User: The target is a DUF4286 domain-containing protein from Cytophagales.

Target sequence: MILYNVTSSIEPEIADEWLVFMRETHMPEVMATGFFIRSQLCRLLDEEEGGITYAAQYYCTSLEQLEEYQRVCAPGLRTDLEIRFPGQYVSFRTVLEVVE

Starting minibinder: MIRIRFSADGLEDHASTIDSDDPEEIDKMFDEQAKIVEKYMEPKTARIMLKLLKKAKKLILEIVEEMKEEMKR

Predicted complex (target, then binder):
């Protein structure tokens, strides 16, 4: 099982609009690619100043599936998000696999 | 053993990978990513990303600890 975690810092002024777009458009489009079996959106709860922080989390069955998604689908999906919210968020990506 | 790959948007050529569940080793990898961000990102964006890295590290360390506890069962 692979966890693909995208942690994003969002400008406060557009955070509500970003959340709606993530829940209603972007994350459904990611799931529609068929590469992921589950997803969730978490808000990181903290009292720090700065942007509002979310983690979009996607689960897939193999690293090969994730690598194909990132080659074929991810560039277009990232571009669509950047066009909608230009310069208004940054993201850090972390991929985790339990290896035994 | 947990495999972890890290990358900041726009710096995928500088991604890091580690096979570890040790918080100190994971912390060091976040420090390496912070240095990469400082070196290659535009300064205003880098400032925002450095703050995000601190929050991402806390989240990832929590996830790793949960995975380690599940593996003990």
């Amino acid at each position: 099982m692979i966890l693909y975690n995208v942690t994003s810092s969002i400008e406060p002024e557009i955070a509500d609009e970003w959340l709606v777009f993530m829940r209603e458009t972007h994350m459904p489009e990611v799931m529609a690619t068929g590469f992921f079996i589950r997803s969730q959106l978490c808000r990181l709860l903290d009292e720090e100043e700065g942007g509002i922080t979310y983690a979009a989390q996607y689960y897939c069955t193999s690293l090969e599936q994730l690598e194909e998604y990132q080659r074929v689908c991810a560039p277009g999906l990232r571009t669509d998000l950047e066009i909608r919210f230009p310069g208004q968020y940054v993201s850090f990506r972390t991929v985790l696999e339990v290896v035994e | 053993m947990i495999r972890i790959r890290f990358s900041a948007d726009g710096l995928e050529d500088h991604a890091s990978t580690i096979d570890s569940d040790d918080p100190e080793e994971i912390d060091k990898m976040f420090d390496e990513q912070a240095k990469i961000v400082e070196k290659y990102m535009e300064p205003k964006t880098a400032r925002i990303m450095l703050k995000l890295l601190k929050k991402a590290k806390k989240l990832i360390l929590e996830i790793v600890e949960e995975m380690k506890e599940e593996m003990k069962r």

All structures and binding effects here are computed predictions, not experimental measurements.

Binder M1 lies against target V99 and shares a backbone hydrogen bond with it. Would M to G at position 1 be a gain or a loss for binding?

Expert: A predicted gain, so this variant becomes the reference, the design that further changes build on. Glycine keeps the backbone bond without the side-chain contact, and binder M67 leaves target V98. The strand's first residue may pair more easily without a bulky side chain.

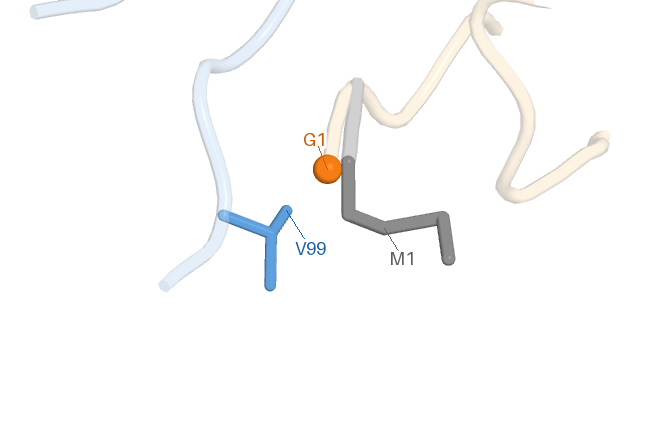
M to G at position 1 beside target V99, with the old side chain gray, the new one orange and target residues blue. Here and below, any dashes link polar atoms that lie close in one sampled model; only those that persist from model to model count as bonds in the text.

User: Binder K51, in the second helix, has no steady target contact. With K to I at position 51, would the binder lose grip?

Expert: No, its modelled grip stays about the same, and the reference stands. Isoleucine meets target E49 and G50, and binder K55 gains a hydrogen bond to the E49 backbone. These loop contacts apparently add little.

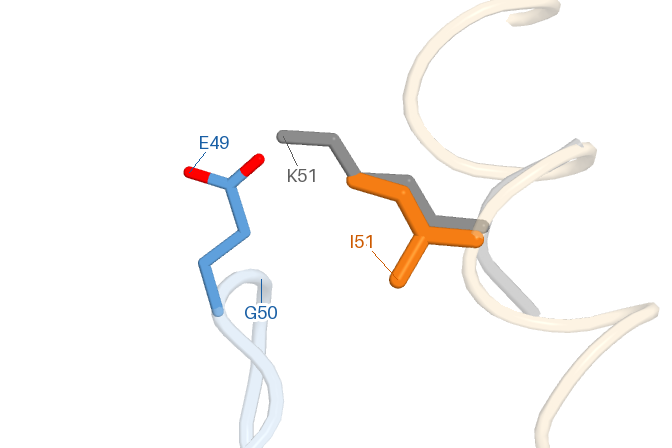
K to I at position 51, with target E49 and G50.

User: Binder H14, in a loop, has no steady target contact, while L53 in the second helix touches target F92. With H to K at position 14 and L to I at position 53, should we expect improvement?

Expert: Yes, improvement is expected, and both changes enter the reference. K14 still has no steady partner, and I53 stays on F92. Binder M49 now also reaches target S91, and binder L52 reaches F92. The helix may sit more snugly, though neither change can be credited alone.

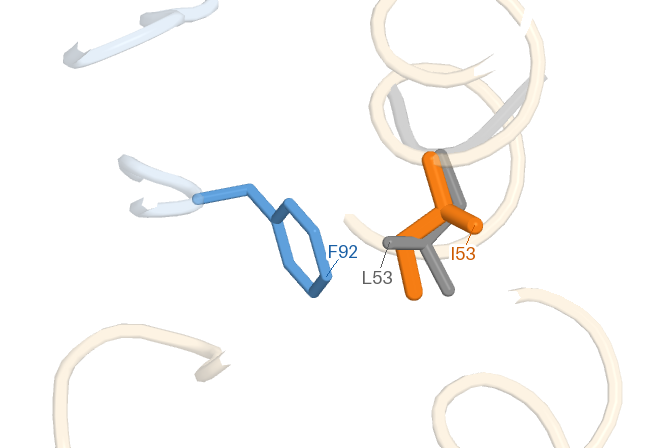
L to I at position 53, with target F92.

User: In this reference, binder K51 just grazes target E48. Would K to I at position 51 now be a gain or a loss?

Expert: Neither one, by prediction, so lysine stays. Isoleucine again rests against target E49 and G50, a polar loop that probably offers little reward for a hydrophobic side chain.

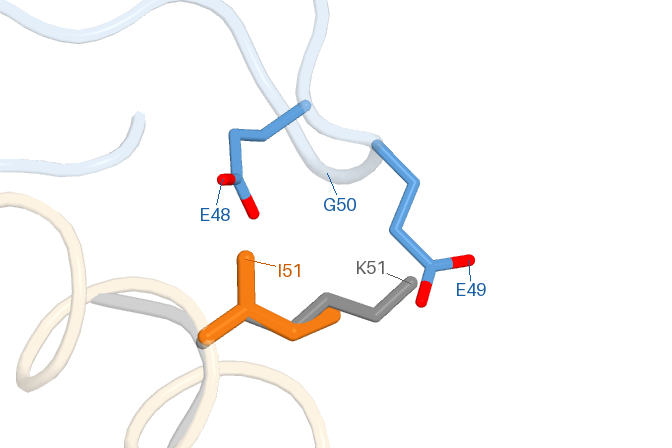
K to I at position 51, with target E48, E49 and G50.

User: Binder I48, in the second helix, contacts target V90. Would I to A at position 48 loosen the grip?

Expert: No, the predicted grip holds about level, and the reference is unchanged. Alanine still reaches V90, although binder M49 no longer does. A large side chain seems unnecessary at position 48.

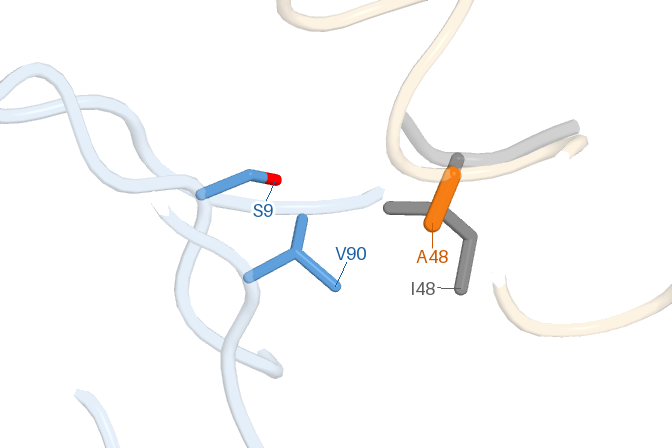
I to A at position 48, with target S9 and V90.

User: Binder loop residue D9 touches target S91, pairs with its backbone and forms a salt bridge with target R93. Binder M67, in the second helix, contacts target L3 and L96. Should D to S at position 9 with M to E at position 67 improve the binder?

Expert: No, expect a decline, so neither is kept. Serine adds a hydrogen bond to the S91 backbone but loses the salt bridge, while binder E12 switches from target R78 to R93. Binder E67 touches target V98 instead of L3 and L96. Losing the bridge or putting a charge beside hydrophobic residues could each cost something, and this variant cannot separate them.

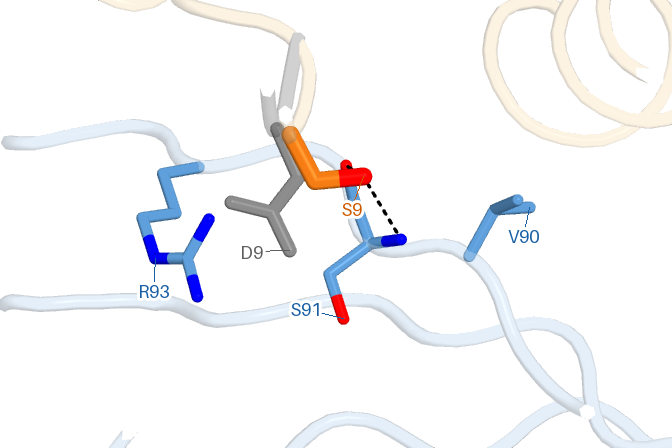
D to S at position 9, with target V90, S91 and R93.

User: Binder S7, in the first strand, shares a backbone hydrogen bond with target R93. Is S to A at position 7 a gain or a loss?

Expert: A computed loss, and serine stays. The backbone bond survives, so the contacts don't explain it. Alanine's weak preference for strands is one possibility.

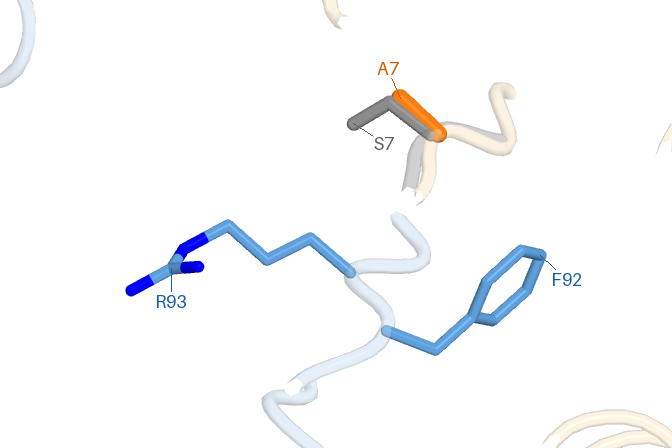
S to A at position 7, with target F92 and R93.

User: Binder M49, in the second helix, lies across target V90, S91 and F92. Would M to W at position 49 cost the binder grip?

Expert: Yes, its predicted grip loosens greatly, and methionine is retained. Tryptophan touches the same residues, and contacts even appear between binder D9 and target R93, and binder A56 and target F92. The contacts alone don't explain the drop, but the large, rigid ring may fit poorly where flexible methionine can adapt.

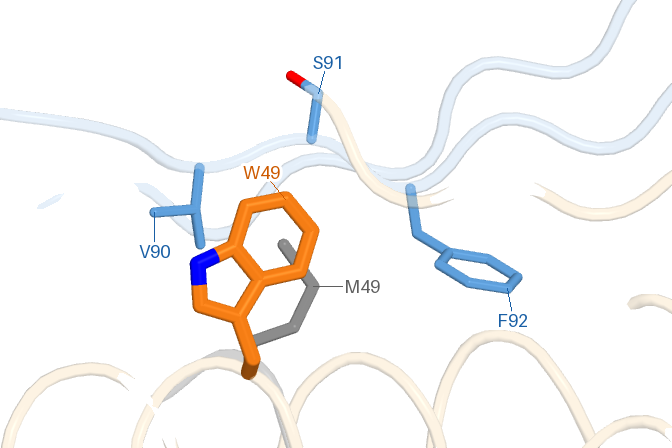
M to W at position 49, with target V90, S91 and F92.

User: Binder F6, in the first strand, rests on target F92 and T94. If we introduce F to A at position 6, should we expect improvement?

Expert: Yes, improvement is expected, and this becomes the reference. Alanine keeps F92 but gives up T94, and binder I4 loses touch with target L96. Despite those lost contacts, removing the ring may relieve crowding around F92.

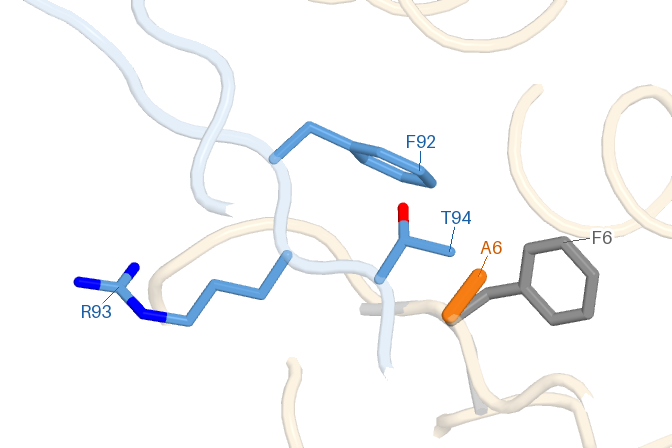
F to A at position 6, with target F92, R93 and T94.

User: Binder G1 makes only its backbone bond with target V99. Would G to Y at position 1 be a gain or a loss?

Expert: A predicted loss, so glycine remains. Tyrosine restores side-chain contact with V99 and binder M67 returns to target V98, but binder D9 loses a salt bridge it has in the reference with target R78. As with methionine, bulk here may shift the strand unfavorably.

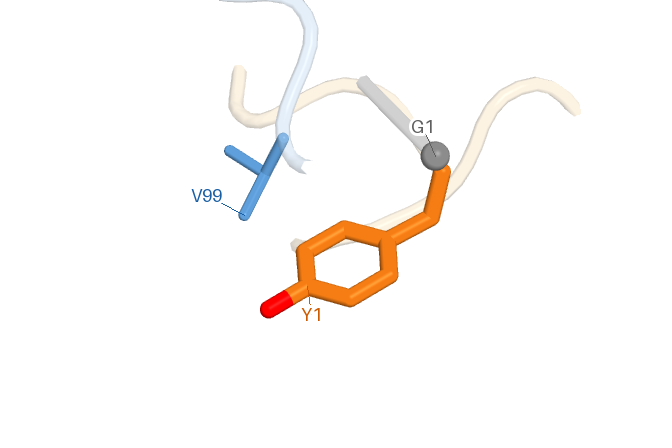
G to Y at position 1, with target V99.

User: Binder M71, near the end of the second helix, touches target V98. With M to Q at position 71, would the grip weaken?

Expert: No, the computed grip is much the same, and the reference stands. Glutamine only brushes V98, and binder M67 loses target L3, suggesting that these contacts at the helix tip matter little.

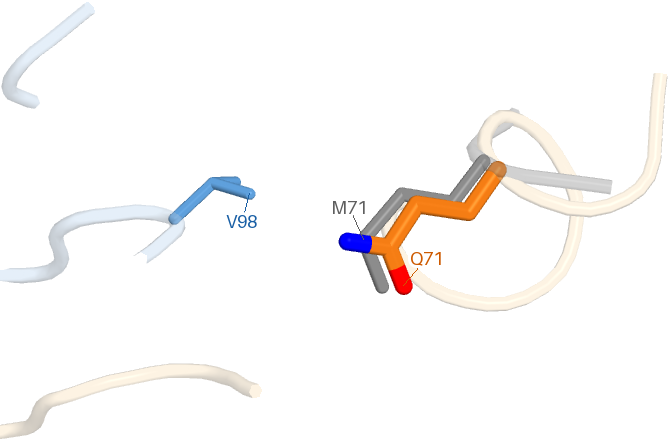
M to Q at position 71, with target V98.

User: Binder I63, in the same helix, contacts target L3. Should I to T at position 63 bring an improvement?

Expert: No, expect no meaningful change, and isoleucine stays. Threonine touches target L96 instead. Smaller but similarly branched, it may simply trade one modest contact for another.

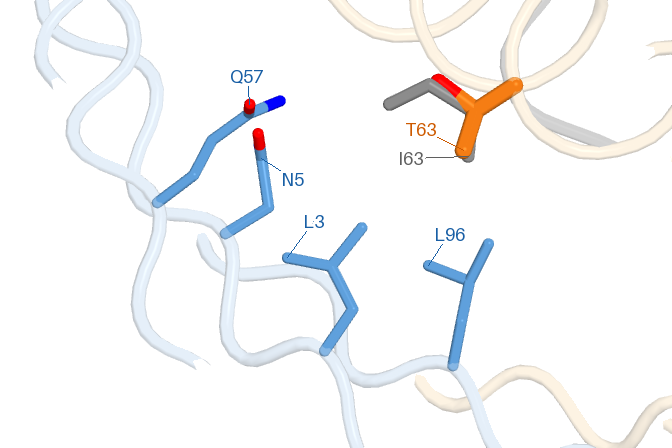
I to T at position 63, with target L3, N5, Q57 and L96.

User: Binder D9 now forms salt bridges with target R78 and R93, besides its contacts with target S91. Is D to E at position 9 a gain or a loss?

Expert: Neither one is predicted, so aspartate remains. Glutamate keeps the S91 backbone pairing and the R93 bridge, lies along R93 and adds a hydrogen bond to S91, but loses R78. Those exchanges plausibly cancel.

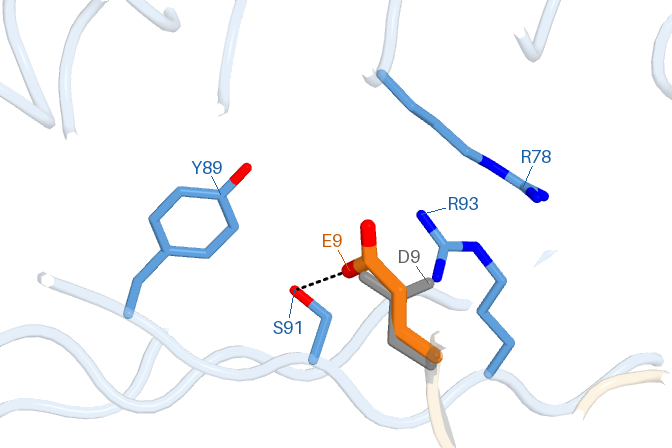
D to E at position 9, with target R78, Y89, S91 and R93.

User: Binder L52, in the second helix, nestles among target T7, S8, S9, V90, S91 and F92. Would L to Q at position 52 loosen the grip?

Expert: Yes, the modelled grip loosens, and leucine is kept. Glutamine stays against T7 through S9 and hydrogen bonds to the backbone of T7 and S8, but leaves V90 through F92. The polar bonds probably cannot repay the lost hydrophobic packing and the cost of taking an amide out of water.

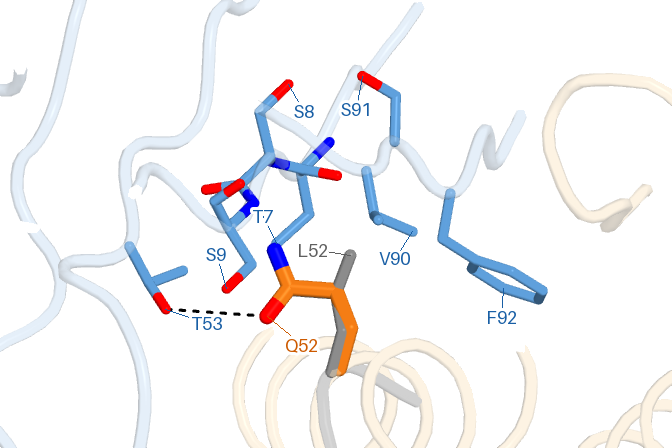
L to Q at position 52, with target T7 through S9, T53 and V90 through F92.

User: Binder R5, in the first strand, pairs with the backbone of target V95. Should we expect V in its place, R to V at position 5, to improve things?

Expert: No, expect little difference, and the reference keeps arginine. Valine makes the same backbone bond, which seems to be this position's main contribution.

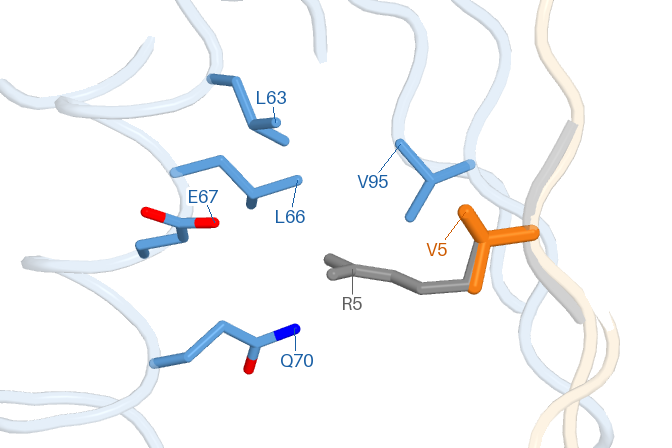
R to V at position 5, with target L63, L66, E67, Q70 and V95.

User: Binder A6 touches target F92. Would A to N at position 6 be a gain or a loss?

Expert: Neither one, in the predictions, so alanine stays. Asparagine keeps F92 and hydrogen bonds to target T94, while binder I4 and I63 gain contact with target L96. It may be small enough to avoid the crowding suspected with phenylalanine.

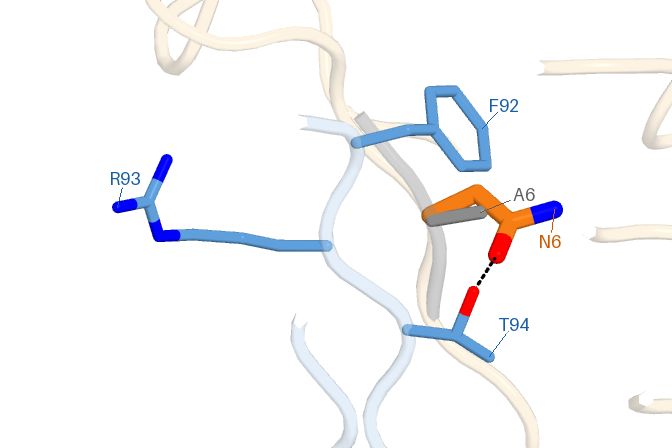
A to N at position 6, with target F92, R93 and T94.

User: Binder S7 has its backbone bond to target R93, and binder E25, in the first helix, has no steady target contact. With S to Y at position 7 and E to A at position 25, would the binder lose grip?

Expert: No, its predicted grip is about equal, and neither change is adopted. Tyrosine keeps the backbone bond and leans on R93, A25 finds no steady partner, and binder D9 loses its bridge to target R78. Tyrosine may suit the strand better than alanine does, though the paired change obscures its own effect.

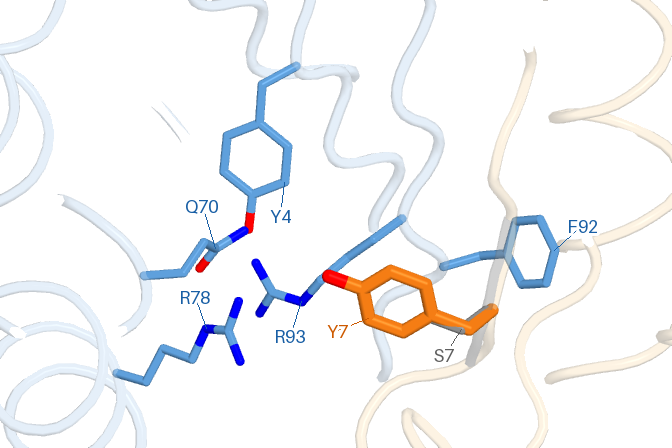
S to Y at position 7, with target Y4, Q70, R78, F92 and R93.

User: Binder D9 still holds target S91 and bridges to target R78 and R93. If we introduce D to N at position 9, should the binder improve?

Expert: No, expect no meaningful change, and the reference stands. Asparagine keeps the S91 contacts and replaces the salt bridges with a hydrogen bond to R93. Binder E12 gains a bridge to R93, which may make up for the missing charge.

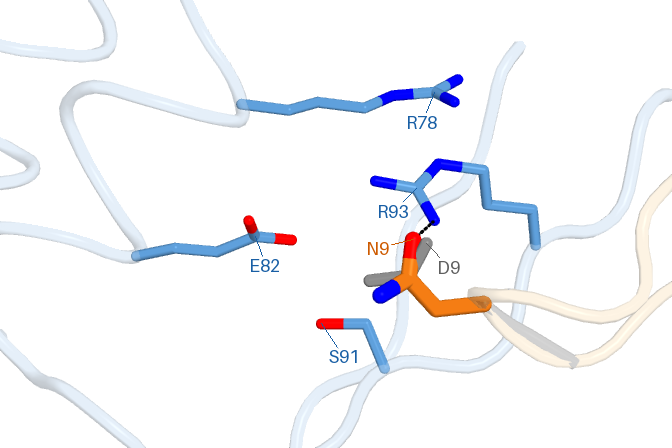
D to N at position 9, with target R78, E82, S91 and R93.

User: Which design is best overall, and what does this target want from a binder?

Expert: The best carries M to G at position 1, F to A at position 6, H to K at position 14 and L to I at position 53. It is predicted to bind far better than the start, with a confidently modelled interface.

Final sequence: GIRIRASADGLEDKASTIDSDDPEEIDKMFDEQAKIVEKYMEPKTARIMLKLIKKAKKLILEIVEEMKEEMKR

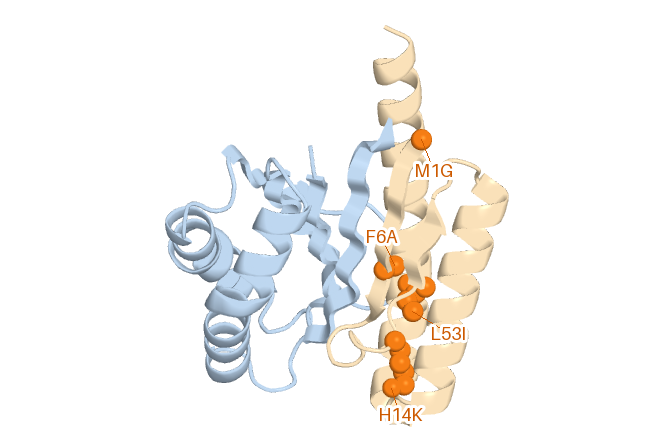
The whole final complex, with the target pale blue, the binder pale orange and side chains that differ from the start as orange spheres.

The predictions favor a binder strand that extends the target's sheet, with binder positions 1, 3, 5, 7 and 9 pairing through the backbone with target V99, E97, V95, R93 and S91. They prefer glycine at position 1 and a small residue, alanine or asparagine, at 6. At 9, aspartate, glutamate and asparagine all engage target R93 and fare alike.

They also favor a hydrophobic helix face over target V90 and F92, with flexible methionine at binder position 49, leucine at 52 and isoleucine at 53, the last tested only alongside lysine at 14. Binder I60 and M67 continue that face onto target L96, while positions 48, 51, 63 and 71 tolerate the changes tried.

The predictions argue against bulk at binder positions 1 and 6, alanine at 7, glutamine at 52, serine at 9 combined with glutamate at 67, and above all tryptophan at 49. On this surface, they appear to reward side chains that fit the available space over those that merely add contacts.